The target was a bacterial DUF559 domain-containing protein: MSTERPRALRKNPTEAERSLWKHLRLRQLEGEKLRRQQPLGRYVVDFVCLEKRLIVELDGGQHAEQVASDAERTAWLESQGFRVVRFWNHHVLNDIEAVKEAIRDALLRR

The starting nanobody, numbered sequentially rather than by an antibody scheme, was: EVQLVESGGGVVQPGGSLRLSCVASRIIFSLYRYAWYRQTPGNQRDWLATITPNGVTAYADSVKGRFTVSRDNAKNTVYLQMNSLRPEDTALYYCRDGGWGYWGQGTLVTVSS

Backbone model:
């Protein structure tokens, strides 16, 4: 059984979500306002910068069904004008600086 | 900037096999998932397969059992092994990175007798 809950069913942040939020909150990254657990249509996204239309999703799901459903989720979010970047929870917990740099670069690009 | 370069397309007969490659540069390859898509004229790009940083794979029903996605982090390369090819698999095949959303230029696969 996966130790990660499906994103569509989340009620509480995971450890990786809490860890990343500590680095995103309060406009710490490039002065951009990041929001967490933001409803967008039928989805609740992990993090979003509305001004840059950038969504950051954390992936702990290890089942093929979750990976397949992510493709549909991404297509819908992109149809609404957002870019979606996904990081594996392992990298957030074990290589936070690489994840922060990737998010920083995404925020600085249109 | 991120570059994705697909190769390995060509002309094959029905029932044949091809292996596509996608080499990524200017990206921390190991951080991201990668996906394969295909497109026929006048249509949207259809998702085919995804592989995650930790090797989990998923497939569209239309290719499940015939196509296999894999990755080699040391070579910054994603592969799509395509077996039992059918005429309806004729399309332009793209890889896409799951970080920046960049597309390659595509590689053409034609399945015809």
């Amino acid at each position: 059984m996966s130790t990660e809950r499906p994103r569509a069913l989340r009620k509480n942040p995971t450890e990786a979500e809490r860890s990343l939020w500590k680095h995103l909150r309060l406009r710490q990254l490039e002065g951009e306002k990041l929001r967490r657990q933001q409803p967008l249509g039928r989805y609740v996204v992990d993090f979003v910068c509305l001004e840059k239309r950038l969504i950051v999703e954390l992936d702990g799901g290890q089942h093929a069904e979750q990976v397949a459903s992510d493709a549909e989720r991404t297509a819908w979010l992109e149809s609404q004008g957002f870019r979606v970047v996904r990081f594996w929870n392992h990298h957030v917990l074990n290589d936070i600086e690489a994840v922060k740099e990737a998010i920083r670069d995404a925020l600085l690009r249109r | 900037e991120v570059q994705l370069v697909e190769s390995g397309g060509g002309v094959v007969q029905p029932g044949g096999s091809l292996r596509l490659s996608c080499v990524a540069s200017r990206i921390i390859f190991s951080l991201y998932r990668y996906a394969w898509y295909r497109q026929t004229p006048g249509n949207q790009r259809d998702w085919l397969a995804t592989i995650t940083p930790n090797g989990v794979t998923a497939y569209a029903d239309s290719v499940k059992g015939r196509f296999t996605v894999s990755r080699d982090n040391a070579k910054n390369t994603v592969y799509l092994q395509m077996n039992s090819l059918r005429p309806e698999d004729t399309a332009l095949y793209y890889c896409r990175d799951g970080g920046w959303g960049y597309w390659g230029q595509g590689t053409l696969v034609t399945v015809s007798s």

All structures here, and every gain, loss or tie in binding, were computed rather than measured.

In the first round, the R33Y+P53V variant was predicted to bind far less tightly than the starting design, which remained the template. The binder's Arg33, in CDR1, had formed salt bridges with the target's Asp59 and Asp70, and its Pro53, in CDR2, had rested against target Trp88. The variant could not be placed reliably, and neither change could be blamed individually.

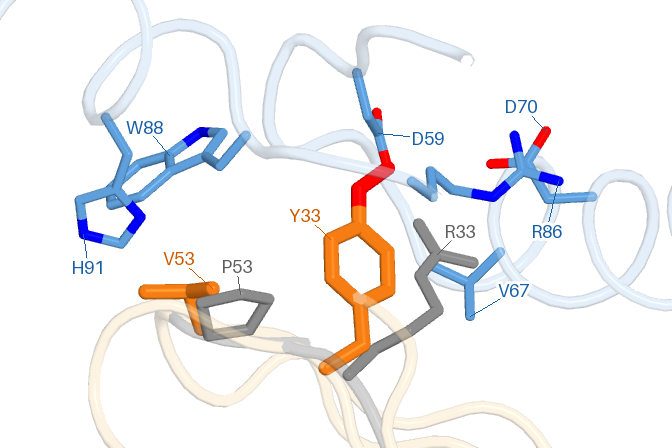
R33Y+P53V, with old side chains in gray, new ones in orange and target residues, including Asp59, Asp70 and Trp88, in blue. The close-ups each come from a single predicted structure, whose polar contacts are dashed; the description keeps to bonds found in a majority of the models.

Following V56Y, the target was predicted to be bound far worse than by the template. Val56, in the binder's CDR2, had packed against the target's Gln62, His63 and Val67; tyrosine lost Val67. The ring may have been too bulky, though the contacts alone hardly explained so large a drop.

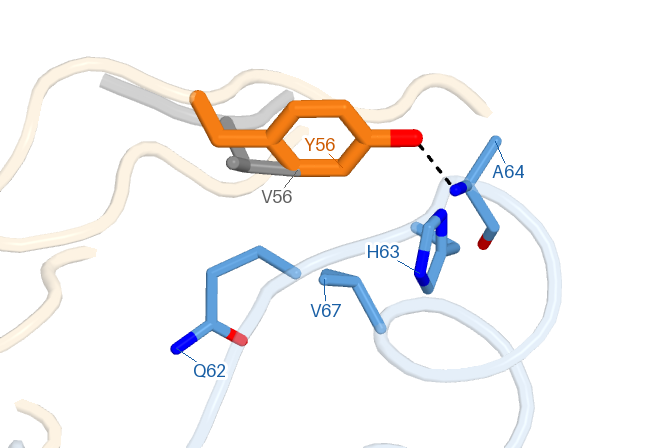
V56Y beside target Gln62, His63, Ala64 and Val67.

When it came to R96N, predicted binding stayed about level, and the template was kept. The binder's CDR3 lost its salt bridge to target Glu78, and its Tyr32 left target Phe87, while its Gly99 gained a backbone hydrogen bond to target Val84. The bridge was apparently dispensable, or compensated for.

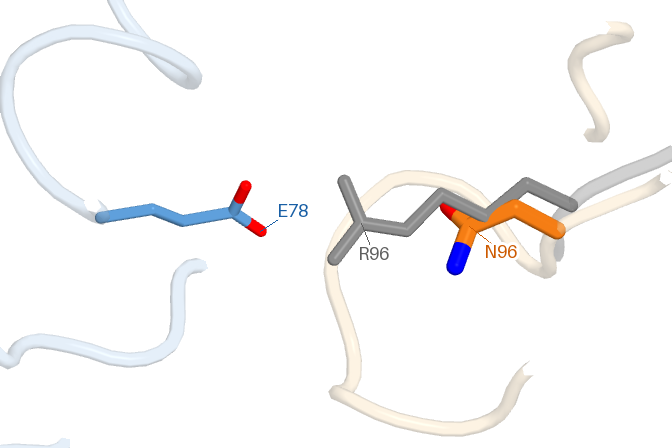
R96N beside target Glu78.

The R33L variant was predicted to bind much less tightly than the template. No dependable model of the complex emerged. Leucine cannot pair with the target's Asp59 and Asp70, and this lone change suggested that the binder relied on arginine's positive charge and reach.

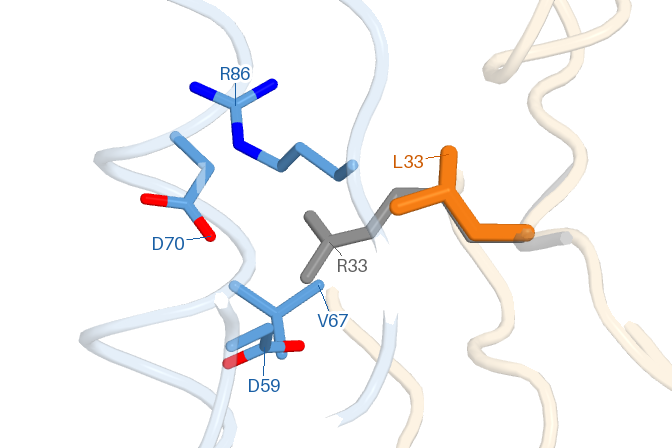
R33L, overlaid on the earlier design's pose, near target Asp59, Asp70 and Arg86.

After R33S+Y102I, the target was again expected to be held far more weakly. The binder gave up both Arg33 and the CDR3 tyrosine that had leaned on target Arg109, and its position became uncertain. Losing the arginine could have sufficed, so little was learned about isoleucine.

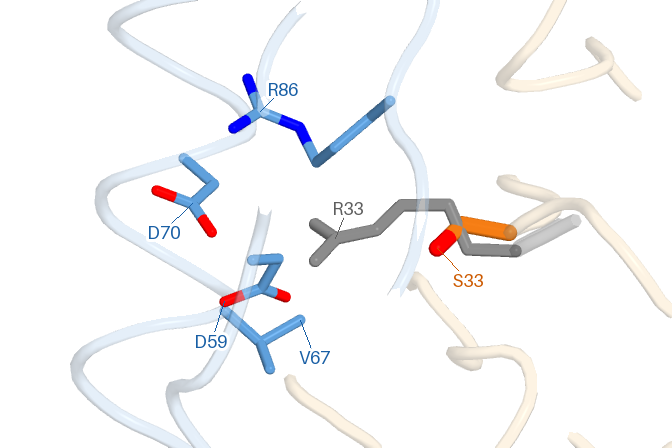
R33S near target Asp59, Asp70 and Arg86.

With S30Y, predicted binding improved, and this variant became the template. Ser30, in the binder's CDR1, had only grazed target His91. Tyrosine packed against that histidine and hydrogen-bonded to target Asp95, its longer, aromatic side chain probably using surface that serine could scarcely reach.

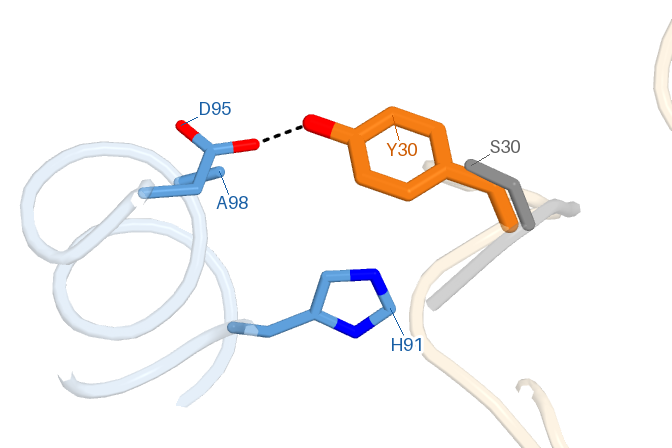
S30Y beside target His91, Asp95 and Ala98.

The P53A+N54G variant was predicted to bind about as tightly as the template and was not adopted. Both CDR2 residues had packed on target Trp88; alanine still did, while glycine only brushed it. The binder also lost Val56's contact with target His63 and Trp100's backbone hydrogen bond to target Arg109, at no evident cost.

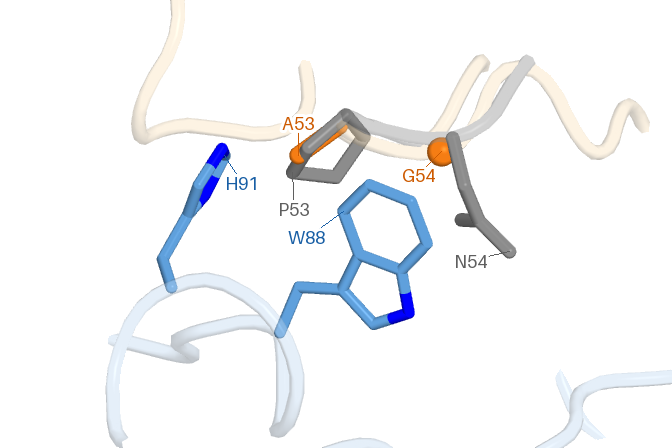
P53A+N54G beside target Trp88 and His91.

Following Y32F+R33H, the target was predicted to be bound worse than by the template. In the binder's CDR1, Phe32 kept target Phe87 but lost Val85. His33 lay against target Arg86 without arginine's salt bridges or its hydrogen bond to Gln62. Histidine is shorter and mostly uncharged, making it the likelier cause, though the changes were not separated.

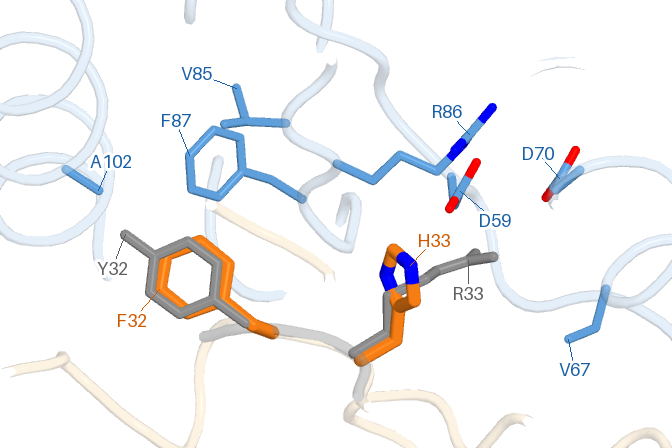
Y32F+R33H near target Asp59, Asp70, Val85, Arg86 and Phe87.

For P53A alone, computed binding stayed roughly where it was, as did the template. The binder's alanine only skimmed the target's Trp88 and His91, suggesting that proline's closer packing on Trp88 contributed little.

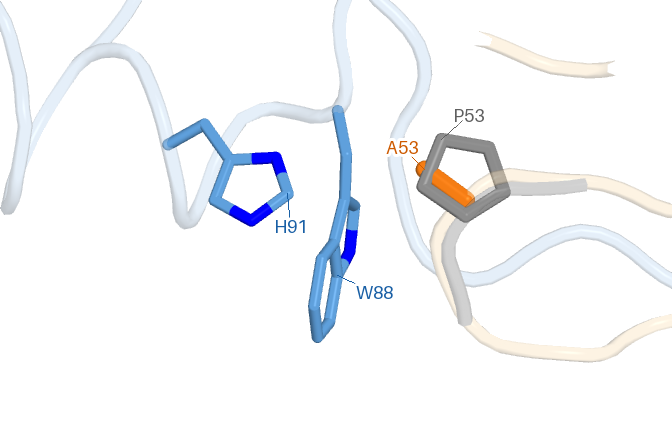
P53A beside target Trp88 and His91.

The A58G variant was expected to bind about as tightly as the template and was set aside. Ala58, in the binder's CDR2, had sat against Ala64, Val67 and Ala68 of a target helix. Glycine kept only faint contact with Ala64 and Val67, and binder Thr52 also left Val67, so this packing seemed expendable.

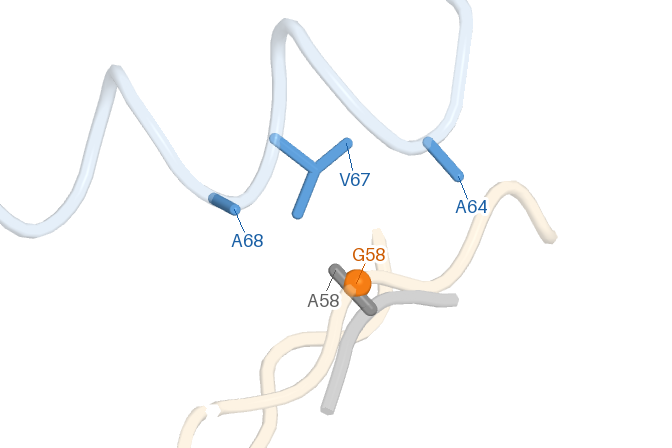
A58G facing target Ala64, Val67 and Ala68.

After T57A, the target was predicted to be bound about as well as by the template, which stayed. Threonine and alanine at this CDR2 position both hardly reached target Ala64, leaving little to gain or lose.

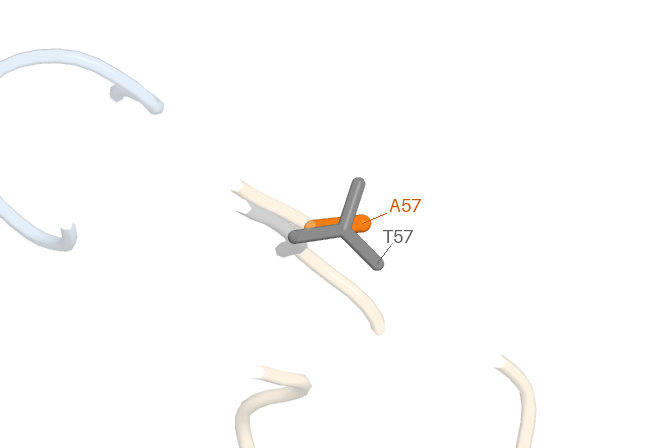
T57A, with no target residue near enough to be drawn.

When it came to A58G+W100L, predicted binding got better, and both changes entered the template. The binder's Gly58 again loosened contact with the helix. In its CDR3, Trp100 had packed on the target's Asp105 and Arg109, with a backbone hydrogen bond to the latter; Leu100 packed on target Ala106 instead. Since A58G alone had been neutral, leucine probably drove the gain, alone or together with glycine, perhaps because a smaller hydrophobic group fitted more easily.

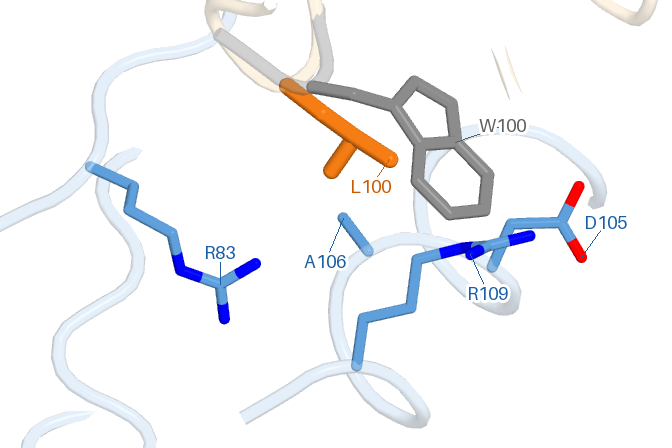
W100L near target Asp105, Ala106 and Arg109.

The Y30Q variant was predicted to bind less tightly than the template. The binder's glutamine made only glancing contact with target His91 and lost the hydrogen bond to Asp95. As with serine, a polar group without a ring seemed insufficient.

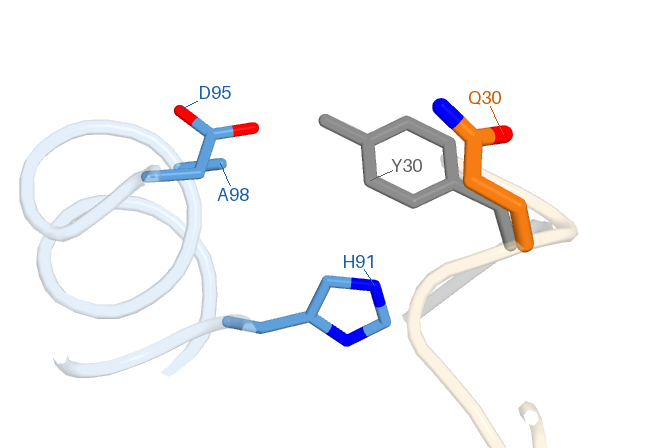
Y30Q beside target His91, Asp95 and Ala98.

Following R33Y+T57W, the target was expected to be bound far worse than by the template. The binder's Tyr33 hydrogen-bonded to target Asp59 and packed on Arg86, but lost Asp70; its Trp57 reached the target's Gln62 and Val67. The new contacts apparently could not replace the salt bridges, although tryptophan may have carried its own cost.

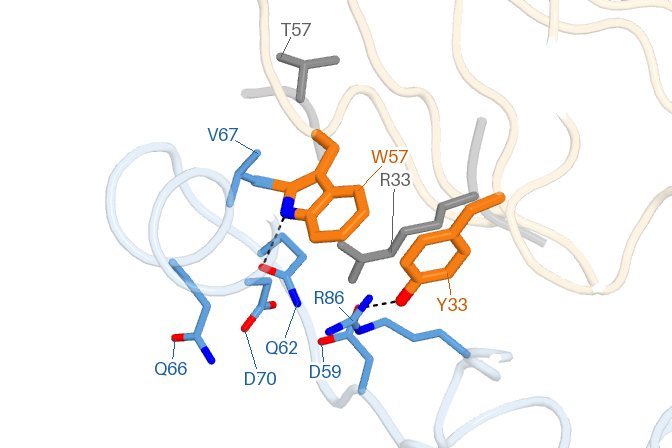
R33Y+T57W near target Asp59, Gln62, Val67, Asp70 and Arg86.

With N54G alone, predicted binding held about steady, and the change was not kept. The binder largely gave up asparagine's contact with target Trp88, while its Arg33 regained a hydrogen bond to target Gln62. The asparagine again looked optional.

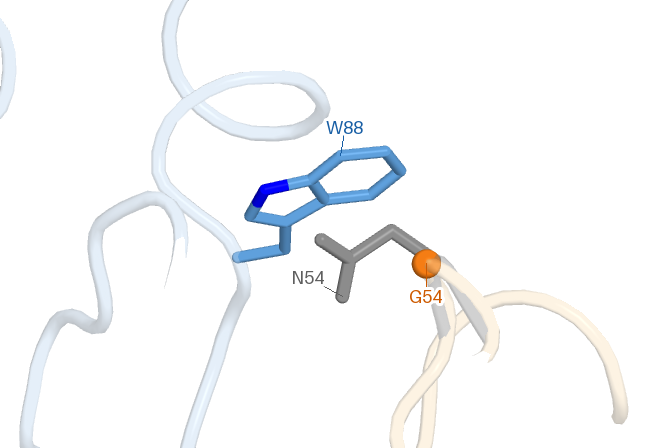
N54G beside target Trp88.

The R33V variant was predicted to bind far less tightly than the template. The binder's short, nonpolar valine merely brushed target Arg86 and left Asp59 and Asp70 without their partner. Pairing with those acids seemed to outweigh any repulsion between arginine and the nearby Arg86.

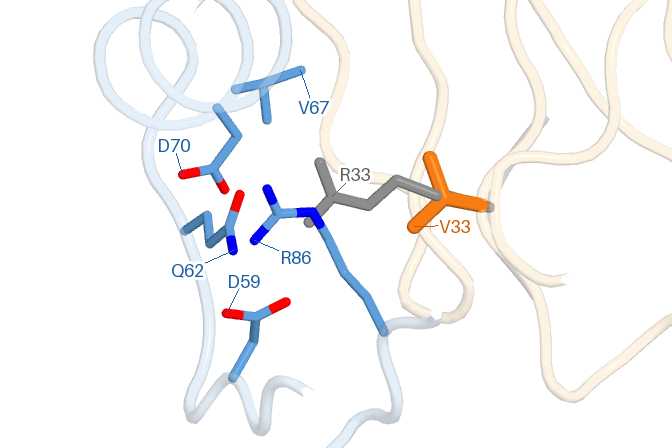
R33V near target Asp59, Asp70 and Arg86.

After P53A, now made on the newer template, the target was expected to be bound about as well as before, and proline stayed. The binder's alanine again just grazed the target's Trp88 and His91.

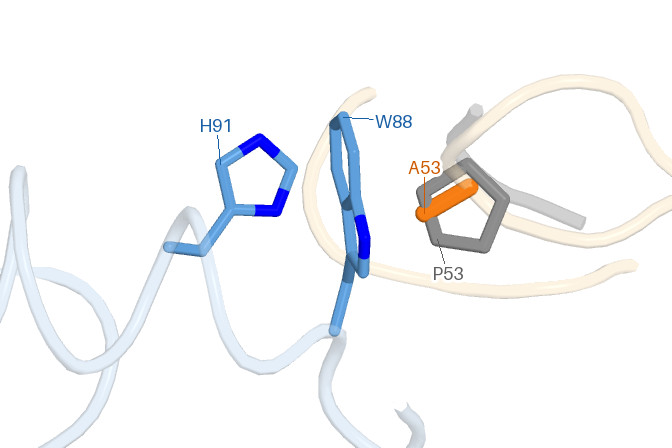
P53A next to target Trp88 and His91.

As for L31F, predicted binding improved, and the variant became the template. Leu31, in the binder's CDR1, had packed on the target's His91 and Ala98. Phenylalanine added Phe87, Asp95 and Val99, plus a backbone hydrogen bond to His91, probably filling this largely hydrophobic patch more completely. Binder Gly99 gained a backbone hydrogen bond to target Arg86, and binder Leu100 moved from target Ala106 to Val85. The binder's Tyr30 lost its hydrogen bond to Asp95, hinting that its ring mattered more.

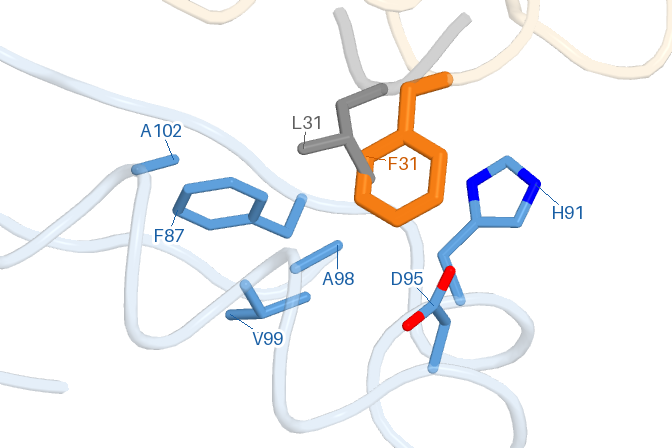
L31F among target Phe87, His91, Asp95, Ala98 and Val99.

The Y32E variant was predicted to bind less tightly than the template and was dropped. The binder's Tyr32 had packed on target Phe87, whereas glutamate only skimmed Arg86 and Trp88. Its CDR1 neighbors shifted too, Tyr30 leaving target His91 and Phe31 trading its hydrogen bond there for one to Trp88. A charged group probably suited this hydrophobic spot poorly.

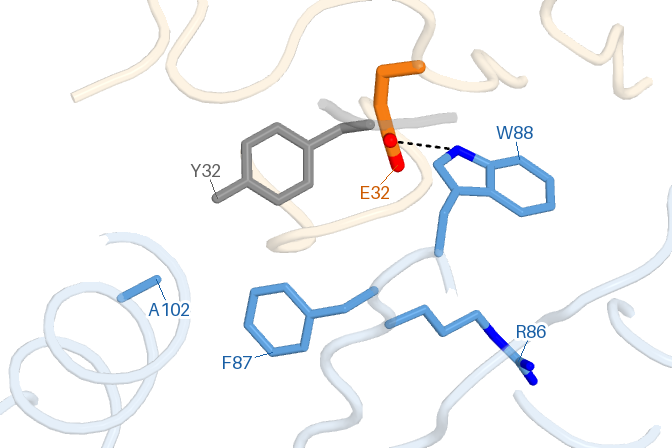
Y32E near target Arg86, Phe87 and Trp88.

The best design carried S30Y+L31F+A58G+W100L and was predicted to bind far better than the starting nanobody, with a confidently modelled interface: EVQLVESGGGVVQPGGSLRLSCVASRIIFYFYRYAWYRQTPGNQRDWLATITPNGVTGYADSVKGRFTVSRDNAKNTVYLQMNSLRPEDTALYYCRDGGLGYWGQGTLVTVSS

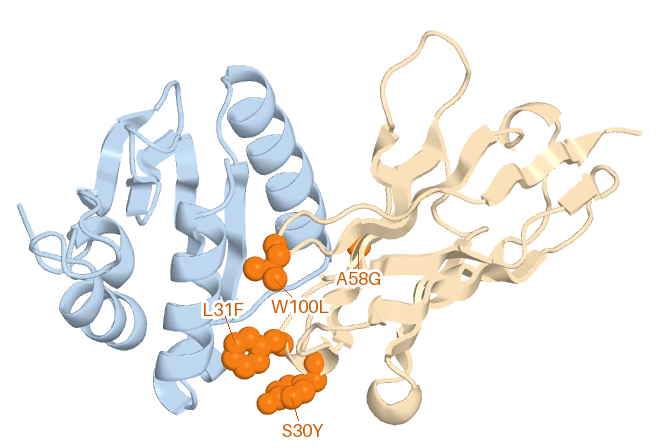
The whole final complex, with the target in pale blue, the binder in pale orange and the side chains that differ from the start as orange spheres.

Above all, the predictions favored arginine at binder position 33, paired with the target's Asp59 and Asp70; every variant lacking it fared worse. They also favored an aromatic run in CDR1: Tyr30 against target His91, Phe31 in the patch around target Phe87, Ala98 and Val99, and Tyr32 on Phe87. In CDR3, leucine was preferred to tryptophan at position 100, at least alongside Gly58, and the loop's backbone bonded to target Arg86. The compact Val56 was favored against the target's Gln62 and His63. The binder's Trp47 and Thr50 packed on the target helix around Val67 and Ala71 throughout the comparison of start and finish, but were never varied.

Binder positions 53, 54, 57 and 58 tolerated smaller residues, and position 96 could do without its salt bridge. The predictions argued against replacing Arg33, and against tyrosine at 56, glutamate at 32, and serine or glutamine at 30.